User: I have an antibody Fv designed against a nucleotide-binding universal stress protein of the UspA family, from Actinomycetospora.

Target: MSGGPAIVVGVDGSDGSRAALHHALAEAARRHVGVRVVVAYVPTDYWAELFALERRPAPPDPGPGATARARGLVDEVVAARRAVAAPVPEAAIEVVAVGGPPVDVLVDAAEGADLLVVGHRGRGAAHGRLTGPVAIGCVLRGRCPVTVVPPDRAHRAAVPRSTSA

Starting design: VH: QVQLKQSGPGLVAPSQSLSITCTVSGFSITNDNFSWVRQPPGKGLEWLGVISHKDNIAYNSALKSRLTISKDNSKSQVFLKMNSLQSEDTARYYCASLDVSRPGKIYWGQGTSVTVSA VL: DVLMTQSPLSLPVSLGDQASISCRSSQSLLASNGNNNLEWYLQKPGQSPKLLIYKISNRASGVPNRFSGSGSGTDFTLKISRVEAEDLGVYYCFQILRGSATFGGGTKLEIK

The two are predicted to dock like this:
């Protein structure tokens, strides 16, 4: 009810992430709970500032950019769902970027959650519909139920990227 | 389970040297930055230095002439040496580690109490 | 070196109150590459410090959402929305900037 997020969904900007996000929003609406949208990114070593020179500055933090892109994706998916009267939760949709290995980030973010939603990583592989390493890792290491969402089959035909959810 | 266990002397004579070893268990230290921090009794935290996962070292500028930080990856150990101790160096000395791939997770040793007394 | 000034030095509260702790740096912590590296630690009596917030506003693993960090440039704030008994102790801000890293002087959060 209150406390940590009820549903956590991992996104990486792929079509699999979009399908996972649609599923998570539908479930959150049905359960009357909020969603935490999590994007894992490769962190820079922020201690590098101690060794930076003015002519060789430390690498910038990719976190703000990752958050902004994930927020854009969420806004797009919410708009698409409303355009066809698909359910959207009334409770909060948080977006957070966390630096670290994706499985570690997602399992940690889902602590205390009712559900962790991740995309199936078969898209783009061209080699079949094998579950990707992130989905496998979350299933094996997760401490709550994990839903692995396959990509939308209509996507493989000719569907424009901006609509149809 | 990650643990940082510290060892070293508790009592040091003035003008002598301090050596503290921080031994890490539960993971390899090759991807970690290690800081040393001290806290005099009843006072705040003071950063002493860091050895990065790339073996770069930085020290507190006020103390750098007396400090040496080093590590041995094969033994999962990080070392602090401080020379010419005086009574003002009486403090609890801590090691702390950060895996650079996981910026929100810092592990601390329990600290080593060091008293400098004539 | 960058000096870090915390206020207040002591903050008496009742359980359930909101608490706000300030940290100010002698120079901007915003690096030219856009990085901002300000952390908050809690040290309870007899314990090692514990990371609460990194990069100004990110909660460390396991930290309750009643803790929040904000600020930019030279002025930073840690807020606790509803103080619980486990939150009592000394809070330190910590910065990492070119050539040095510095703790603030500490703010003691205690029951009034």

How does it sit?

Reply: Every structure and effect here is computed, and none rests on a binding measurement. Numbering runs sequentially along each chain, and binder residues carry VH or VL.

Both chains gather around a target helix bearing Y46, W47, L50 and F51. VH CDR-H3 also reaches P101 and D104, while VL CDR-L1 meets the target's loop from A58 to D61.

User: VH N33, in CDR-H1, hydrogen-bonds to target D45. Is binding preserved with N33Y?

Reply: Yes, predicted binding is essentially unchanged. The tyrosine keeps that bond, packs on D45 and W47, and bonds to the A48 backbone. VH W47 and VH S52 lose their packing on the helix, which may offset the gain. The starting sequence remains the working design.

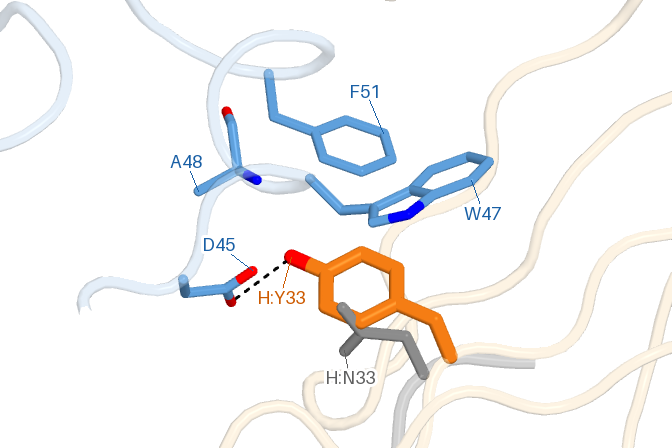
VH N33Y beside target D45, W47, A48 and F51, with the old side chain gray, the new one orange and the target blue. The close-ups each come from a single predicted structure, whose polar contacts are dashed; a bond that most other predictions lack is treated as absent in the text.

User: VH P103, in CDR-H3, rests on target P43, Y46 and G99, and VL E39 hydrogen-bonds to Y46. Does VH P103S with VL E39G bind more tightly or more loosely?

Reply: Far more loosely, by prediction, and no reliable pose emerges. Both substitutions remove support from Y46, but their effects can't be separated here.

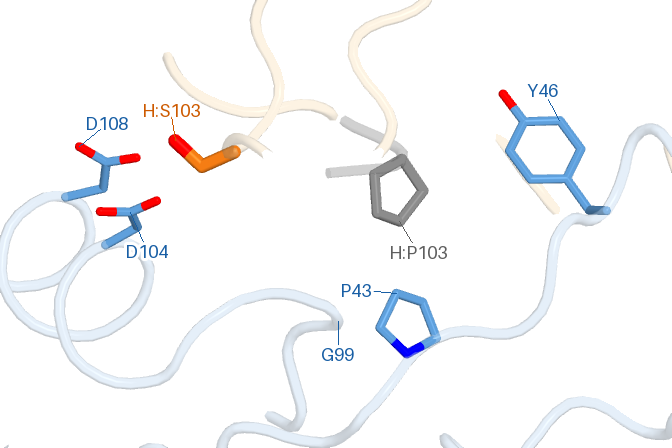
VH P103S laid onto the earlier pose, near target P43, Y46 and G99.

User: VH A58, in CDR-H2, touches target F51, and VL N37, in CDR-L1, touches Y46. True or false: VH A58F with VL N37A boosts affinity.

Reply: False; predicted affinity drops sharply, leaving the pose uncertain. The phenylalanine may crowd F51, the alanine may leave a gap beside Y46, or both.

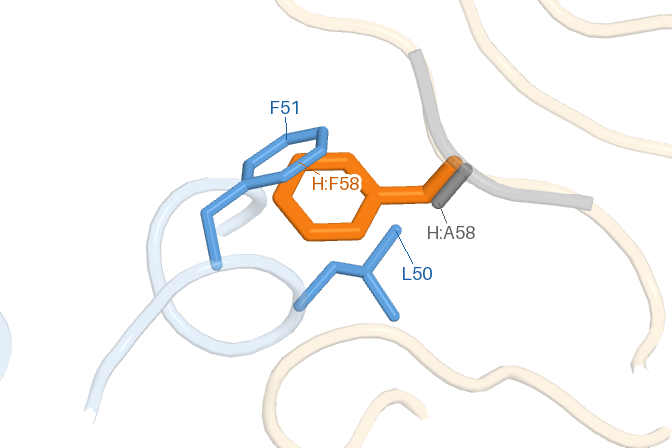
VH A58F laid onto the earlier pose, near target L50 and F51.

User: VH N33 bonds to target D45, and VL S100, in CDR-L3, grazes L50. Does binding survive VH N33L with VL S100D?

Reply: No, it is predicted to be much weaker, with no dependable pose. Leucine cannot hydrogen-bond to D45, and aspartate brings charge near a hydrophobic residue. Either could be responsible.

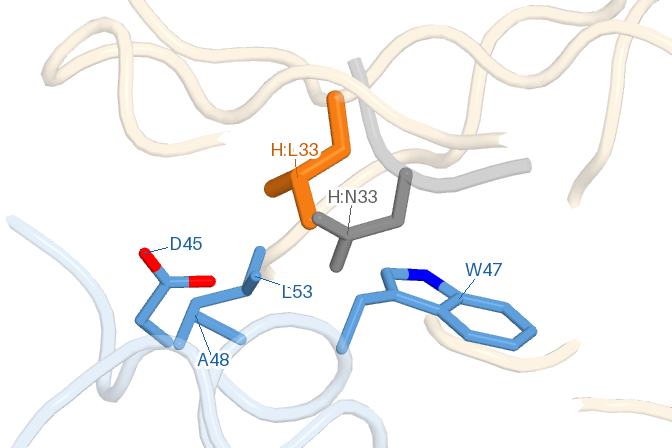
VH N33L near target D45, W47, A48 and L53.

User: Is VH N33D alone, at that same D45 contact, tighter or looser?

Reply: Much looser in the prediction, which settles on no clear pose. Aspartate probably repels D45, whereas asparagine and tyrosine can both donate a hydrogen bond to it.

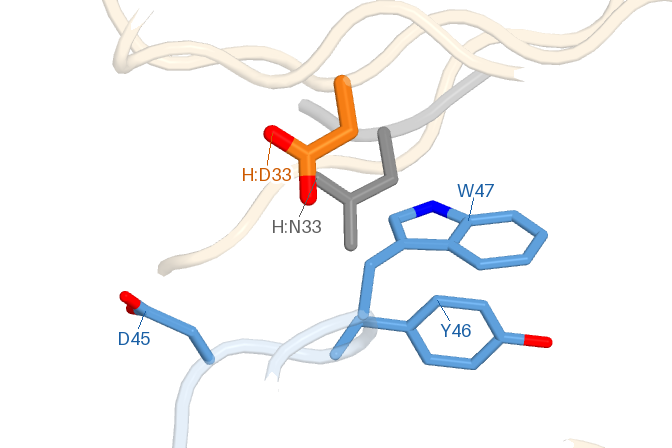
VH N33D near target D45, Y46 and W47.

User: VH I57, in CDR-H2, only brushes target F51. True or false: I57T raises affinity.

Reply: False; computed affinity stays about level. Threonine brushes F51 just as lightly, suggesting this side chain matters little. The working design is unchanged.

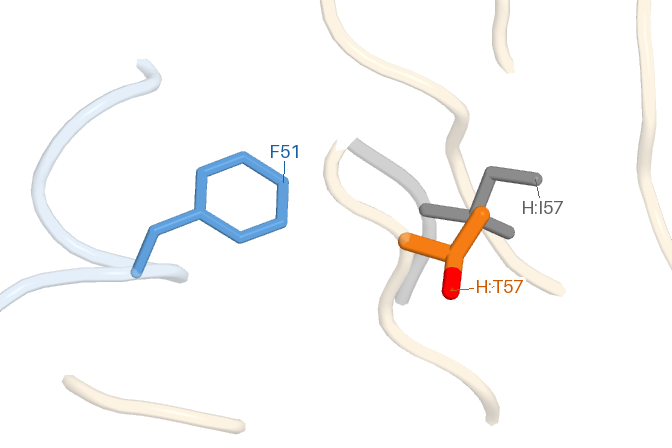
VH I57T beside target F51.

User: VH L98, in CDR-H3, packs against target Y46. Is binding preserved with L98P?

Reply: No, predicted binding falls steeply and the pose becomes unreliable. Proline likely gives up leucine's hydrophobic reach and may distort the base of the loop.

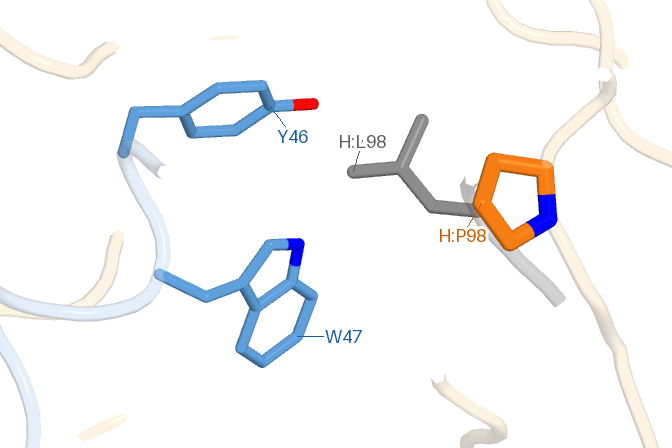
VH L98P laid onto the earlier pose, near target Y46 and W47.

User: VH V50, in CDR-H2, lies against target W47 and F51. Does V50R tighten or loosen binding?

Reply: It is expected to loosen it greatly, and no convincing pose is found. A long, charged side chain probably cannot fit where valine meets the two aromatic rings.

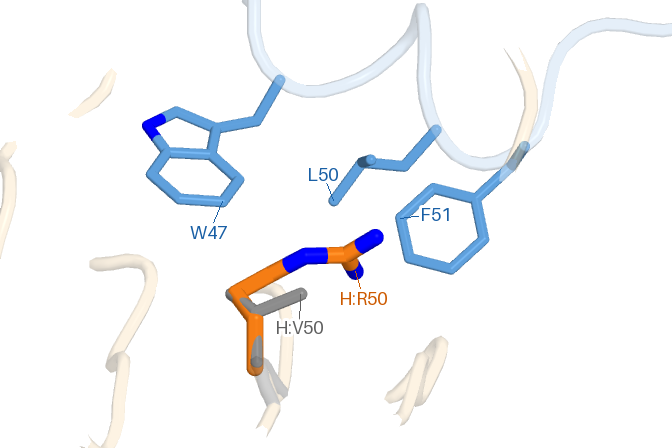
VH V50R laid onto the earlier pose, near target W47, L50 and F51.

User: VH R102, in CDR-H3, packs on target P101 and forms a salt bridge with D104. True or false: R102Y boosts affinity.

Reply: True, predicted affinity rises. Tyrosine lies across G100, P101, D104 and V105 and hydrogen-bonds to D108. Elsewhere, VH H53 bonds to D45 and VL R59 pairs with E94. Broad ring packing with a polar tip seems to suit this patch better than the salt bridge. This becomes the working design.

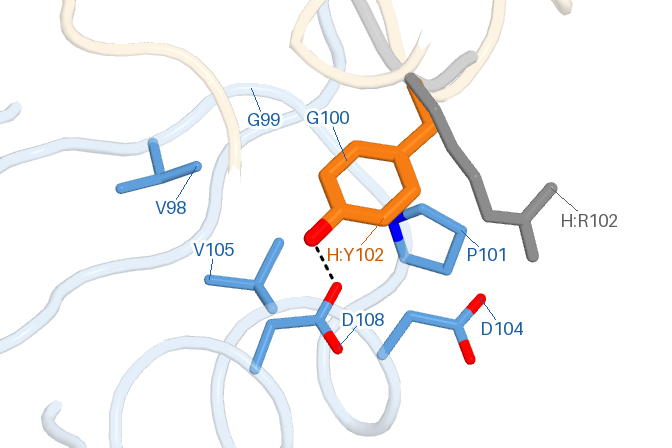
VH R102Y against target G100, P101, D104, V105 and D108.

User: VL A31, in CDR-L1, makes slight contact with target E49. Does binding hold with A31G?

Reply: Yes, it is essentially preserved in the model. Glycine stays at the fringe of E49, so the methyl group probably adds little. VL N65 picks up contact with E94, but the substitution isn't kept.

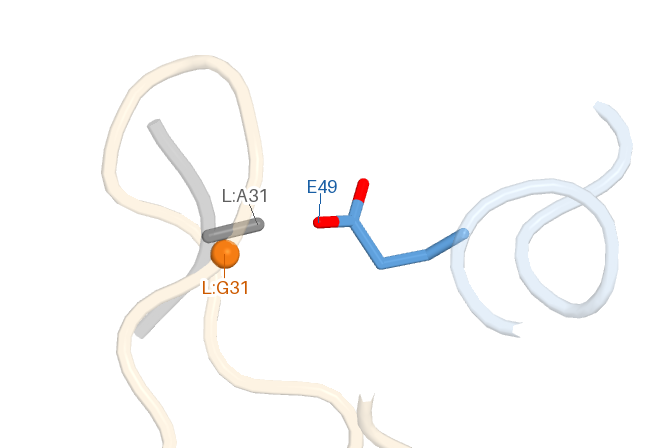
VL A31G beside target E49.

User: In this working design, VH P103 packs on target P43 and Y46. Is P103S by itself tighter or looser?

Reply: It is predicted to be far looser. Serine holds no stable target contact, and VL Y54 loses its packing on Y46. Proline likely supplies both a nonpolar surface and a constrained loop shape.

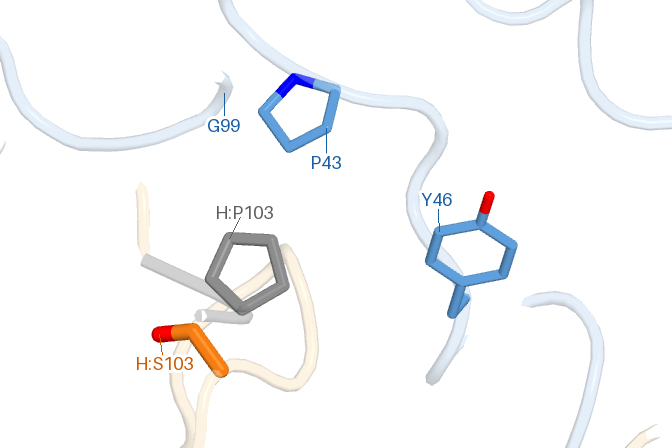
VH P103S near target P43, Y46 and G99.

User: VH N33 bonds to target D45, while VH D99, in CDR-H3, has no lasting target contact. True or false: VH N33Y with VH D99S raises affinity.

Reply: True, modelled affinity goes up, and both join the working design. The tyrosine bonds to D45 and the A48 backbone and packs on D45, W47 and F51. The serine has no lasting contact either, though removing a negative charge near an acidic target may help. N33Y alone was neutral before R102Y was present, and D99S is untested alone, so neither can claim the gain.

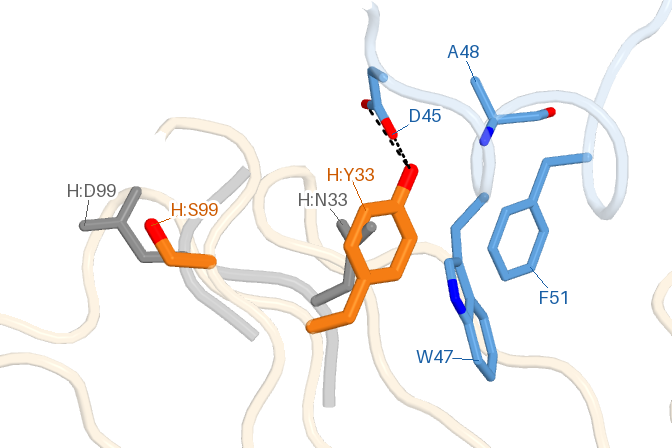
VH N33Y and VH D99S with target D45, W47, A48 and F51.

User: VL I96, in CDR-L3, packs against target W47 and L50. Is binding preserved with I96V?

Reply: Preserved and improved, according to the prediction, so the working design takes it on. The pose shifts, and valine now meets L50 and F51. VH Y33 trades F51 for A48 and L53, and VH W47 reaches F51, while VH V50 leaves target W47. The smaller side chain may let the helix settle more comfortably.

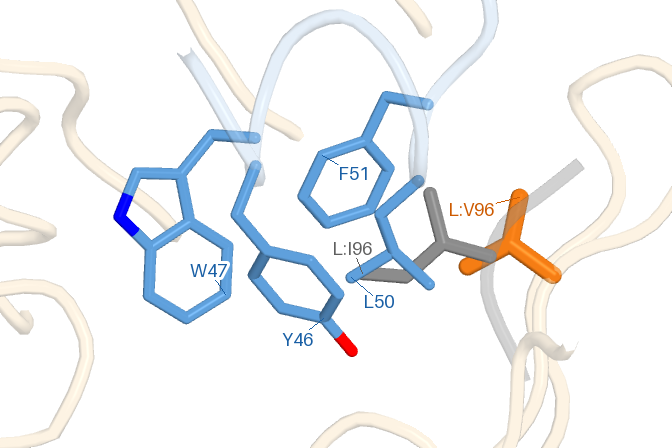
VL I96V near target Y46, W47, L50 and F51.

User: VH S99 now hydrogen-bonds through its backbone to target W47, and VL N35, in CDR-L1, skims E49 and A58. Is VH S99V with VL N35R tighter or looser?

Reply: Much looser, by prediction. Yet valine keeps the backbone bond, and arginine packs on E49 and forms a salt bridge with it. The contacts don't explain the loss, and neither substitution can be singled out.

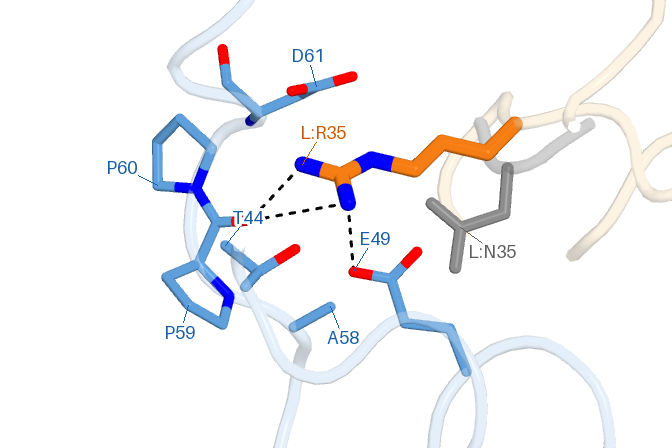
VL N35R near target E49, A58, P59, P60 and D61.

User: VH L98 now packs on target W47 and F51. True or false: L98G boosts affinity.

Reply: False; computed affinity falls a long way. Glycine makes no stable contact, VH S99 and VH P103 lose their contacts with target W47, and VH W47 leaves F51. Together with L98P, this suggests leucine fills a space that supports the surrounding interface.

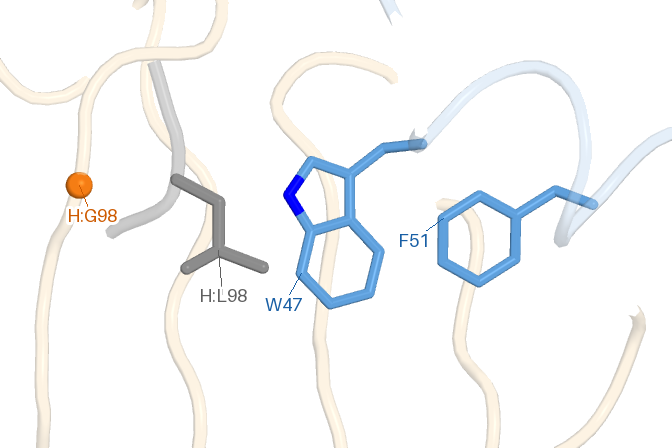
VH L98G near target W47 and F51.

User: In CDR-H3, VH S101 lightly touches target P43 and G99 to P101, while VH P103 packs on P43, Y46 and W47. Does binding survive S101Q with P103S?

Reply: No, it is predicted to be greatly reduced. Glutamine stays peripheral, and serine swaps proline's packing for a backbone bond to G99. VL K55 also loses its bond to Y46. P103S is the likelier cause, given its earlier result alone, though S101Q may contribute.

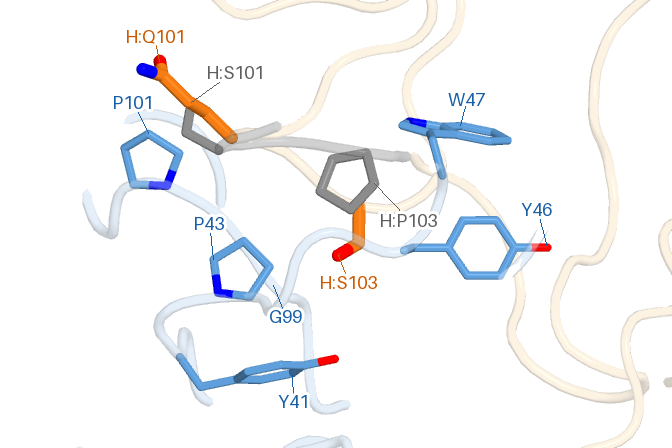
VH S101Q and VH P103S near target P43, Y46, W47, G99 and P101.

User: Which design is best overall, and what does this target want?

Reply: The best carries VH N33Y, D99S and R102Y with VL I96V. It is predicted to bind far better than the start, with a confidently modelled interface.

Final design: VH: QVQLKQSGPGLVAPSQSLSITCTVSGFSITNDYFSWVRQPPGKGLEWLGVISHKDNIAYNSALKSRLTISKDNSKSQVFLKMNSLQSEDTARYYCASLSVSYPGKIYWGQGTSVTVSA VL: DVLMTQSPLSLPVSLGDQASISCRSSQSLLASNGNNNLEWYLQKPGQSPKLLIYKISNRASGVPNRFSGSGSGTDFTLKISRVEAEDLGVYYCFQVLRGSATFGGGTKLEIK

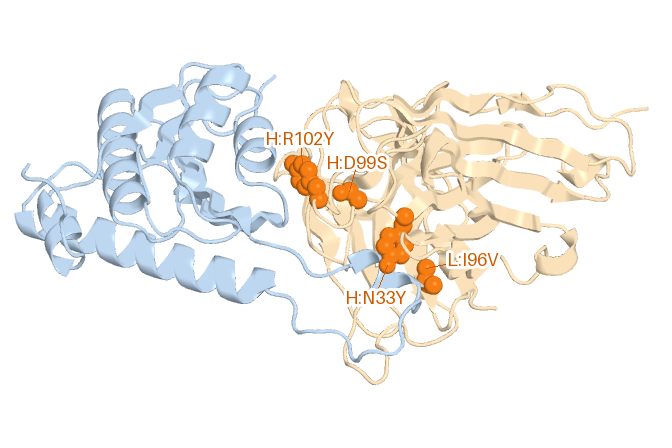
The final complex, with the target pale blue, the binder pale orange and the side chains that differ from the start as orange spheres.

The predictions favor a close, largely nonpolar fit around target Y46, W47, L50 and F51: leucine at VH 98, proline at VH 103, and compact valines at VH 50 and VL 96. They favor a hydrogen-bond donor at VH 33 facing D45, and tyrosine at VH 102 to cover P101 and V105 and reach D108. Serine at VH 99 is favored in the company of VH Y33. VL E39 bonds to Y46, and VL K55, VL R59 and VH K105 pair with surrounding acidic residues, though their individual worth is untested.

VH 57 and VL 31 tolerate the smaller residues tried. The predictions argue against negative charge facing D45, a bulky charged residue at VH 50, and giving up the packing of VH L98 or VH P103. A design that gains a salt bridge is not always predicted to bind better.